# Mutating a nanobody against an archaeal 4'-phosphopantetheinyl transferase

One glutamate on a target helix was touched by three consecutive residues of the starting nanobody, through packing, a salt bridge and hydrogen bonds. It belonged to an archaeal 4'-phosphopantetheinyl transferase domain-containing protein. Nothing here was measured: the structures were modeled, and every binding outcome is a prediction drawn from them.

Target sequence: MVATRYSFINAKIFNYDTISIIMIEGIGVDIEEIQRFKTKKIEKFLNSVFTKREIAYCENKKDPSMSLAGKFCAKEAVIKASKKALSPREIEILNKKDGKVKVYISGSYKKNILCSISHTKRNAIAFVIISA

Starting nanobody: DVQLVESGGGLVHPGGSLRLSCAASGRTFSTLNMGWFRQAPGKDREFVAAIRWSGGTTYYADSVQGRFTISRDNDKNSVYLQMNSLKPEDTAVYYCAAGYLKSGYRSAATYNYWGRGTQVTVSS

Co-folded model of the target and the binder:
């Protein structure tokens, strides 16, 4: 009698406990000098990269250049981490009241895109993880 | 706005060379990352080469590595593509591109400005 191959497939390995496994699809980091964002001649550059909401937010900060540099780094980090072709304005970096960063792609909040931004007096850095 | 105009395309025999030029208008050329893309008939536009605005770092598609050289001249607001050892598969319209971001330099979506293109034909 030939045993069927399916008797070896019916092992009960798959249904113990629910195990949450975080799958990282991408990682990105970027650093920029804040001075790059301080010149009056960069207005065309700002409008090509940032949304109006991002600009309005940054212009209300004590140091607008620092906030702009942080969001710029975040966009660069998202693009580096993403397998998708993204334009700079498709990526929107917004802040909650608690200061946490939320990433939007084409107007949709992406909770699987985690972003953190930090600054010194001279540099901004952003780190991004994209999970499944 | 930044306007990009390519020139230097033409017909060349296999093994030959061409130098493409891209002249940029506008005051911000020195802050732009520059790239070359190409599109053969019936195919998608593909990355060829890129050069960063600072530091001069260059990138190439595997298919052109060692044969093509990208360079820039900020005083002349120009970027160049020296194409040596040309092959029939290099036949395409070549597009100059410019953008403010350096990440995703292989993706057309990251570039803000595009030229109209110049034809390169490699044929016996």
């Amino acid at each position: 009698m030939v045993a069927t191959r399916y008797s070896f497939i019916n092992a009960k390995i798959f249904n113990y406990d629910t195990i949450s496994i975080i799958m990282i699809e991408g990682i990105g980091v970027d650093i920029e000098e804040i001075q790059r964002f301080k010149t009056k001649k960069i207005e065309k550059f700002l409008n090509s990269v940032f949304t109006k909401r991002e600009i309005a937010y940054c212009e209300n900060k004590k140091d607008p250049s620092m906030s702009l540099a942080g969001k710029f780094c975040a966009k660069e980090a998202v693009i580096k981490a993403s397998k998708k072709a993204l334009s700079p304005r498709e990526i929107e970096i917004l802040n909650k009241k608690d200061g946490k960063v939320k990433v939007y792609i084409s107007g949709s909040y992406k909770k699987n895109i985690l972003c953190s931004i930090s600054h010194t007096k001279r540099n901004a850095i952003a780190f991004v993880i994209i999970s499944a | 706005d930044v306007q990009l105009v390519e020139s230097g395309g033409g017909l060349v025999h296999p093994g030959g060379s061409l130098r493409l030029s891209c002249a940029a208008s506008g005051r911000t050329f020195s802050t732009l990352n520059m790239g070359w893309f190409r599109q053969a008939p019936g195919k998608d536009r593909e990355f060829v080469a890129a050069i960063r605005w600072s530091g001069g770092t260059t990138y190439y598609a595997d298919s052109v590595q060692g044969r093509f050289t990208i360079s820039r001249d900020n005083d002349k607001n120009s970027v160049y593509l020296q194409m040596n050892s040309l092959k029939p598969e290099d036949t395409a319209v070549y597009y100059c591109a410019a953008g403010y971001l350096k990440s995703g330099y292989r993706s057309a979506a990251t570039y803000n400005y595009w030229g109209r293109g110049t034809q390169v034909t490699v044929s016996s």

Numbering runs sequentially along each chain, not by an antibody scheme. The glutamate was target E76, and its partners were L101, K102 and S103 in the nanobody's third binding loop, CDR3. Each candidate carried mutations made on the template, the best nanobody up to that point, and was compared with it.

## Y100K/L101R

Binder Y100 rested against target F45, S48 and V49, with a backbone hydrogen bond to R36, while binder L101 lay among target V49, F72, E76 and P88. Making both basic had a negative predicted effect. No reliable pose emerged, perhaps because charged groups are costly to bury against largely nonpolar surfaces.

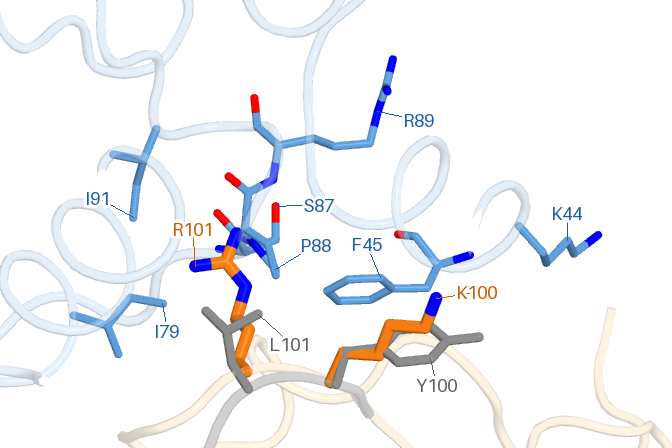
Y100K/L101R laid onto the earlier design's pose near target F45, I79 and P88, with old side chains gray, new ones orange and target residues blue. These views use one predicted model apiece and draw its polar contacts as dashes; the description keeps to bonds found in a majority of the models.

## Y100V/L101V

The same two residues, which shared target V49, both became valine. This candidate scored below the template and could not be placed with confidence. Nonpolar character alone seemed insufficient, as short, branched valine may not reach as far as tyrosine or leucine.

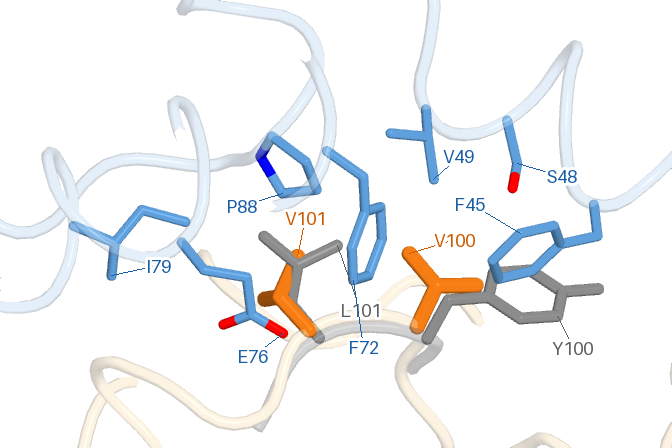
Y100V/L101V beside target F45, V49, F72 and E76.

## Y100M/S103G

Methionine replaced the binder ring lying against target F45, and glycine replaced binder S103, which hydrogen-bonded to target E76 and touched I79 and K80. The pair was predicted to bind more weakly. Its pose was uncertain, and losing the ring, the serine hydroxyl or both could have been responsible.

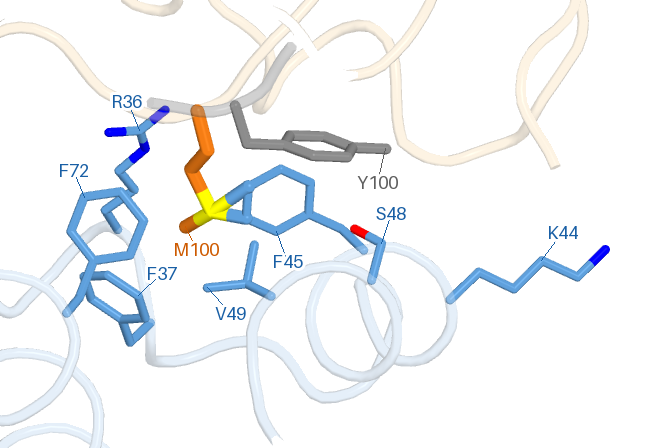
Y100M among target R36, F45, S48 and V49.

## A108P/A109V

Further along CDR3, A108 had no lasting target contact, whereas A109 touched the target loop at A85 and L86. With proline and valine there, the candidate scored above the template and replaced it.

Binder P108 also made no steady contact, but V109 extended its packing to target S87. Elsewhere, binder D1 lost its salt bridge to target K44, and binder T110 loosened from target I79. Valine may have fitted the target loop better, or proline may have stiffened CDR3; neither mutation was tried alone.

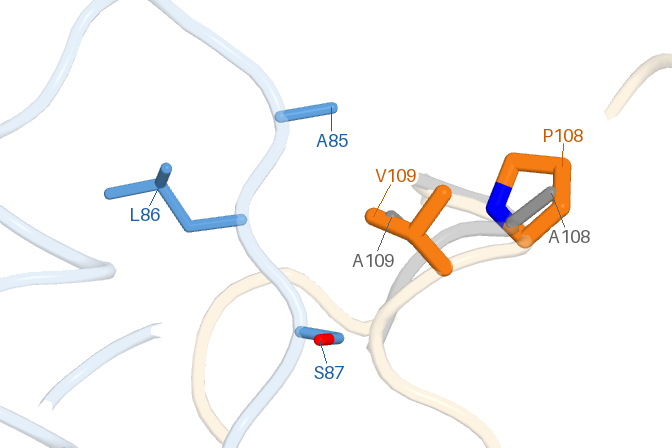
A108P/A109V with target A85, L86 and S87.

## S103K

In the new template, binder S103 still hydrogen-bonded to target E76 and lay against I79. Lysine there had a strongly negative predicted effect, leaving no trustworthy pose. Although its charge complements glutamate, its long chain probably could not reproduce serine's close fit.

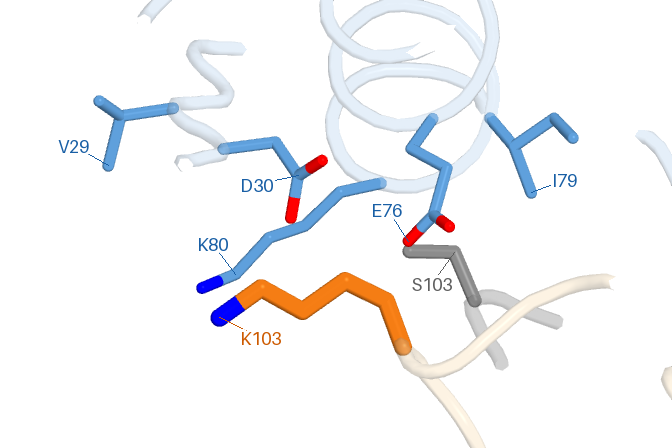
S103K near target D30, E76, I79 and K80.

## V109E

Glutamate replaced binder V109, which lay along target A85, L86 and S87. The candidate scored far below the template. No dependable pose was found, but a carboxylate would plausibly pay for shedding water against this uncharged stretch.

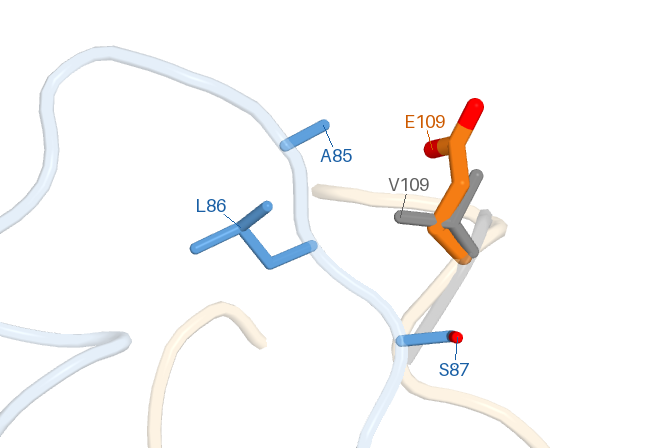
V109E facing target A85, L86 and S87.

## V109F

Phenylalanine was next tried in place of that valine, against the same target loop. Binding was predicted to be much weaker, and the pose was unresolved. Since the side chain stayed nonpolar, excess bulk was the likelier problem.

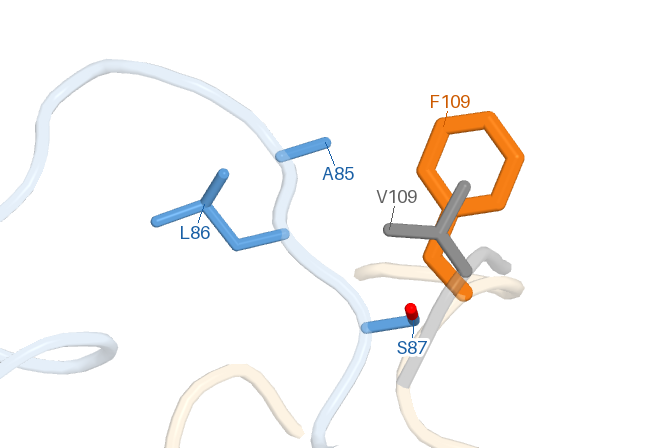
V109F alongside target A85, L86 and S87.

## W53Y/T110M

Binder W53, in CDR2, leaned on target R36, while binder T110 only grazed target I79, L86 and P88. Changing them to tyrosine and methionine had a large negative predicted effect. With no convincing pose, the cause stayed open, though methionine may have crowded the target loop.

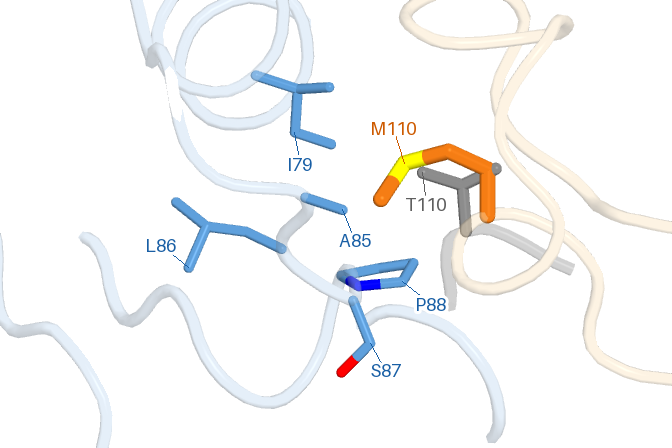
T110M near target I79, L86 and P88.

## R27W/L101E

Binder R27, in CDR1, sat near the similarly charged target K41, and binder L101 occupied the patch around target V49, F72 and E76. The tryptophan and glutamate replacements scored far below the template and yielded no reliable pose. An acid in nonpolar surroundings beside target E76 was a plausible cause, although the tryptophan could have contributed.

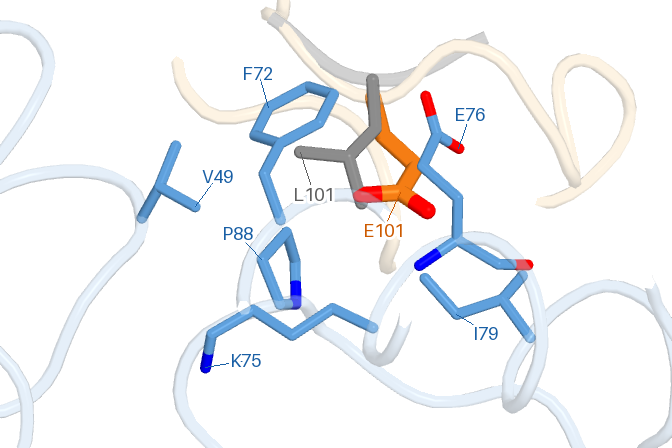
L101E laid onto the earlier design's pose among target V49, F72, K75 and E76.

## S103D

Aspartate replaced the binder serine that hydrogen-bonded to target E76. This candidate was predicted to bind far more weakly. Its placement was uncertain, but exchanging a hydrogen-bond donor for a negative charge probably set up repulsion with the glutamate.

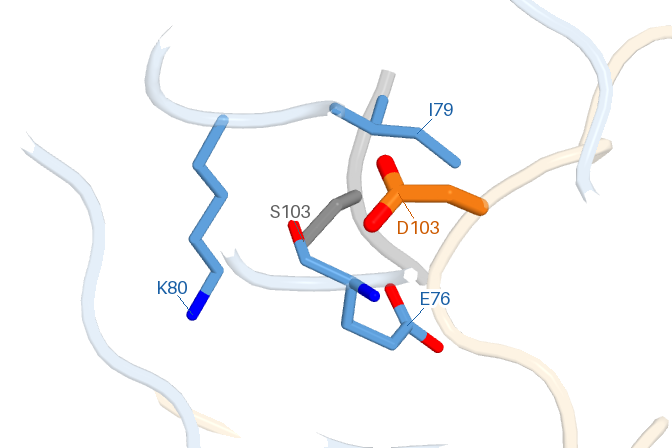
S103D beside target E76, I79 and K80.

## T31E/T110Y

Binder T31, in CDR1, touched target K40 and became glutamate, while binder T110, brushing target I79, L86 and P88, became tyrosine. The predicted effect was strongly negative. No pose could be trusted; crowding at binder position 110 was again possible, but could not be separated from the other mutation.

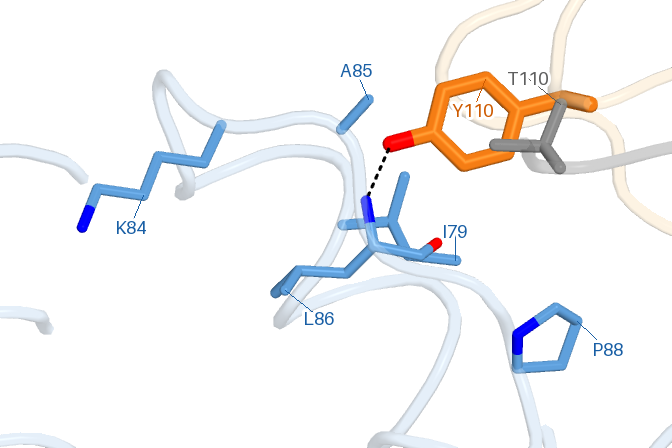
T110Y with target I79, K84, L86 and P88.

## S103T/N112A

This pair added a methyl group to binder S103, beside target E76, and removed the binder N112 amide that hydrogen-bonded to the backbone of target S48. It scored far below the template and gave no settled pose. Disturbing either polar contact might explain the drop.

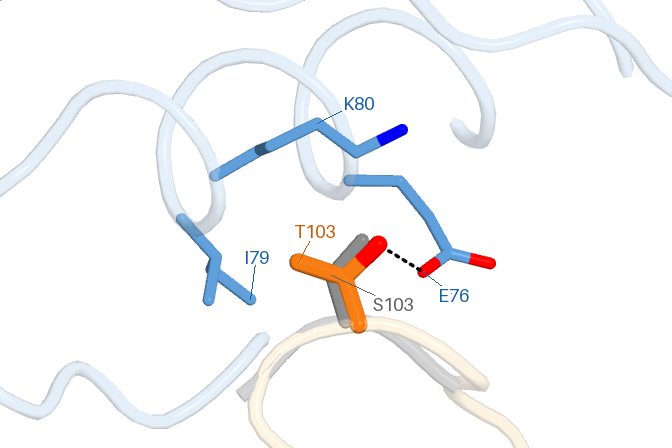
S103T next to target E76, I79 and K80.

## W53D

Aspartate replaced binder W53, whose ring rested on target R36. The candidate was predicted to bind more tightly and became the template, carrying A108P/A109V with it.

Binder D53 made only glancing contact with target R36, so the contacts did not explain the gain. A negative charge may have suited the basic neighborhood of target R36 and K40, since attraction can act without a direct salt bridge.

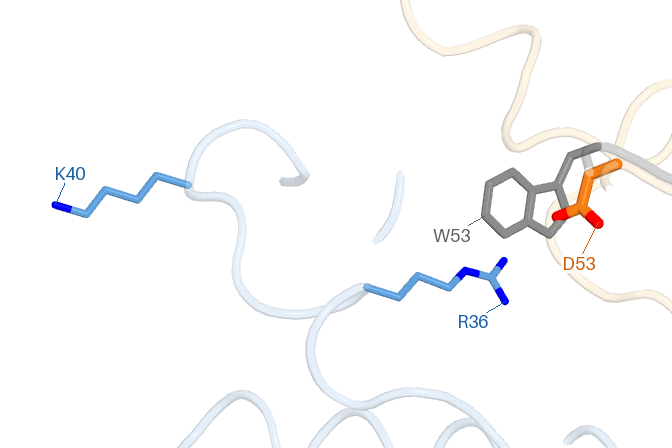
W53D near target R36 and K40.

## T110N

Binder T110, still only skimming target I79, L86 and P88, was changed alone to asparagine. The result scored far below the template. Binder N110 kept those faint contacts and brushed target S87, but neighboring V109 lost its packing against target L86. Threonine may therefore have mattered by holding this part of CDR3 in shape.

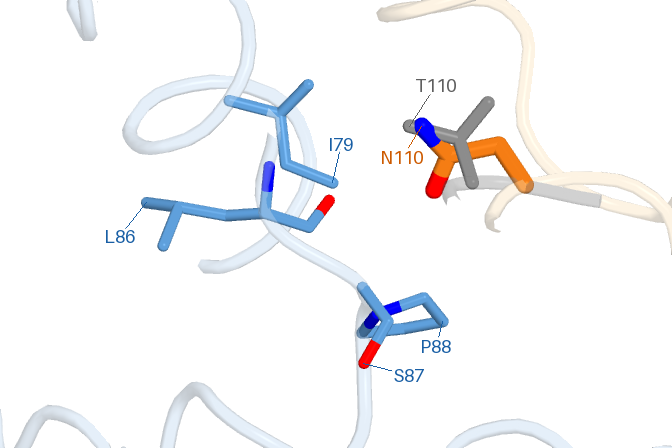
T110N beside target I79, L86, S87 and P88.

## R27V/L101F

Binder R27 by now had no steady target contact, while L101 still met target V49, F72, E76 and P88. Substituting valine and phenylalanine had a positive predicted effect, and both mutations entered the template.

Binder F101 kept leucine's partners and also reached target K75 and I79. Binder V27 made no steady contact, while framework residue V2 settled against target K44. The larger ring probably filled the nonpolar patch more completely, though removing an arginine near a basic surface may also have helped.

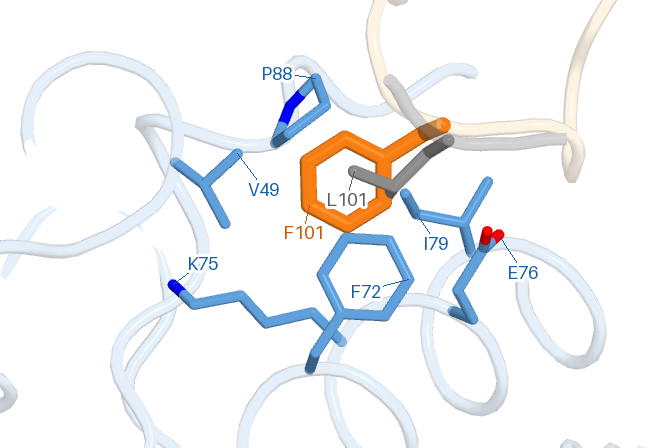
L101F among target V49, F72, K75, E76, I79 and P88.

## S103T/Y113L

Binder S103, hydrogen-bonded to target E76 and touching I79 and K80, became threonine, and binder Y113, hydrogen-bonded to target S48, became leucine. The candidate was predicted to bind much more weakly.

Binder T103 retained some hydrogen bonding to target E76, but lost the bond to its backbone and the packing against E76 and I79. Binder L113 had no lasting contact, although N112 regained its bond to the backbone of target S48. A poorer fit for threonine, the missing tyrosine hydroxyl or both probably outweighed that recovery.

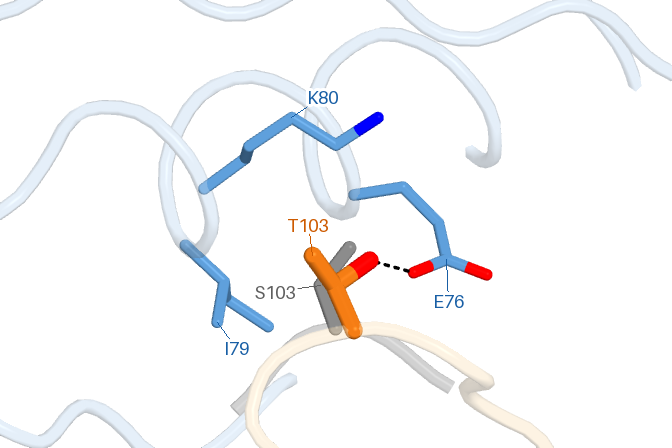
S103T with target E76, I79 and K80.

## The design with R27V/W53D/L101F/A108P/A109V

The last template was the best overall. It scored far above the starting nanobody, and its interface was modeled with confidence.

Final nanobody: DVQLVESGGGLVHPGGSLRLSCAASGVTFSTLNMGWFRQAPGKDREFVAAIRDSGGTTYYADSVQGRFTISRDNDKNSVYLQMNSLKPEDTAVYYCAAGYFKSGYRSPVTYNYWGRGTQVTVSS

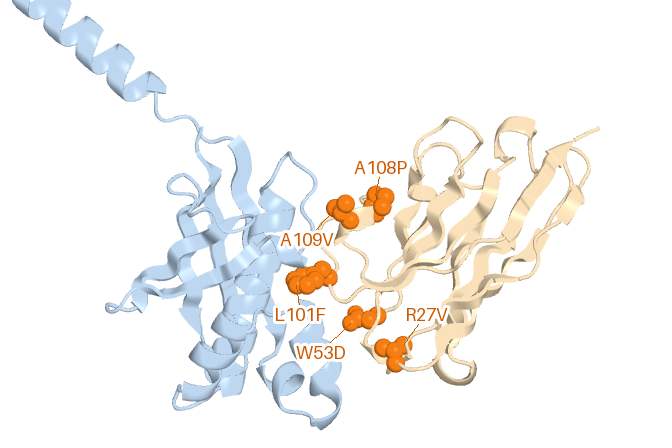
The whole final complex, with the target pale blue, the binder pale orange and side chains that differ from the start as orange spheres.

## What this target wants from a binder

The predictions favored an interface carried by binder positions 100 to 103. Tyrosine at 100 covered target F45, S48 and V49, and a large nonpolar residue at 101, phenylalanine in the best design, filled the patch around target F72. Lysine at 102, never mutated, formed salt bridges with target D30, E32 and E76. Serine at 103 offered target E76 a small hydrogen-bond donor, and every candidate that replaced it scored lower.

Around that core, the predictions favored a compact nonpolar side chain at binder position 109 (valine, introduced together with P108), threonine at 110 and aspartate at 53. The best design also kept the hydrogen bond from binder Y113 to target S48. The predictions argued against charged or shortened side chains at binder positions 100 and 101, though these came only in pairs, and against an acid or a bulky ring at 109. They also cautioned against treating a lightly contacting residue such as binder T110 as free to change.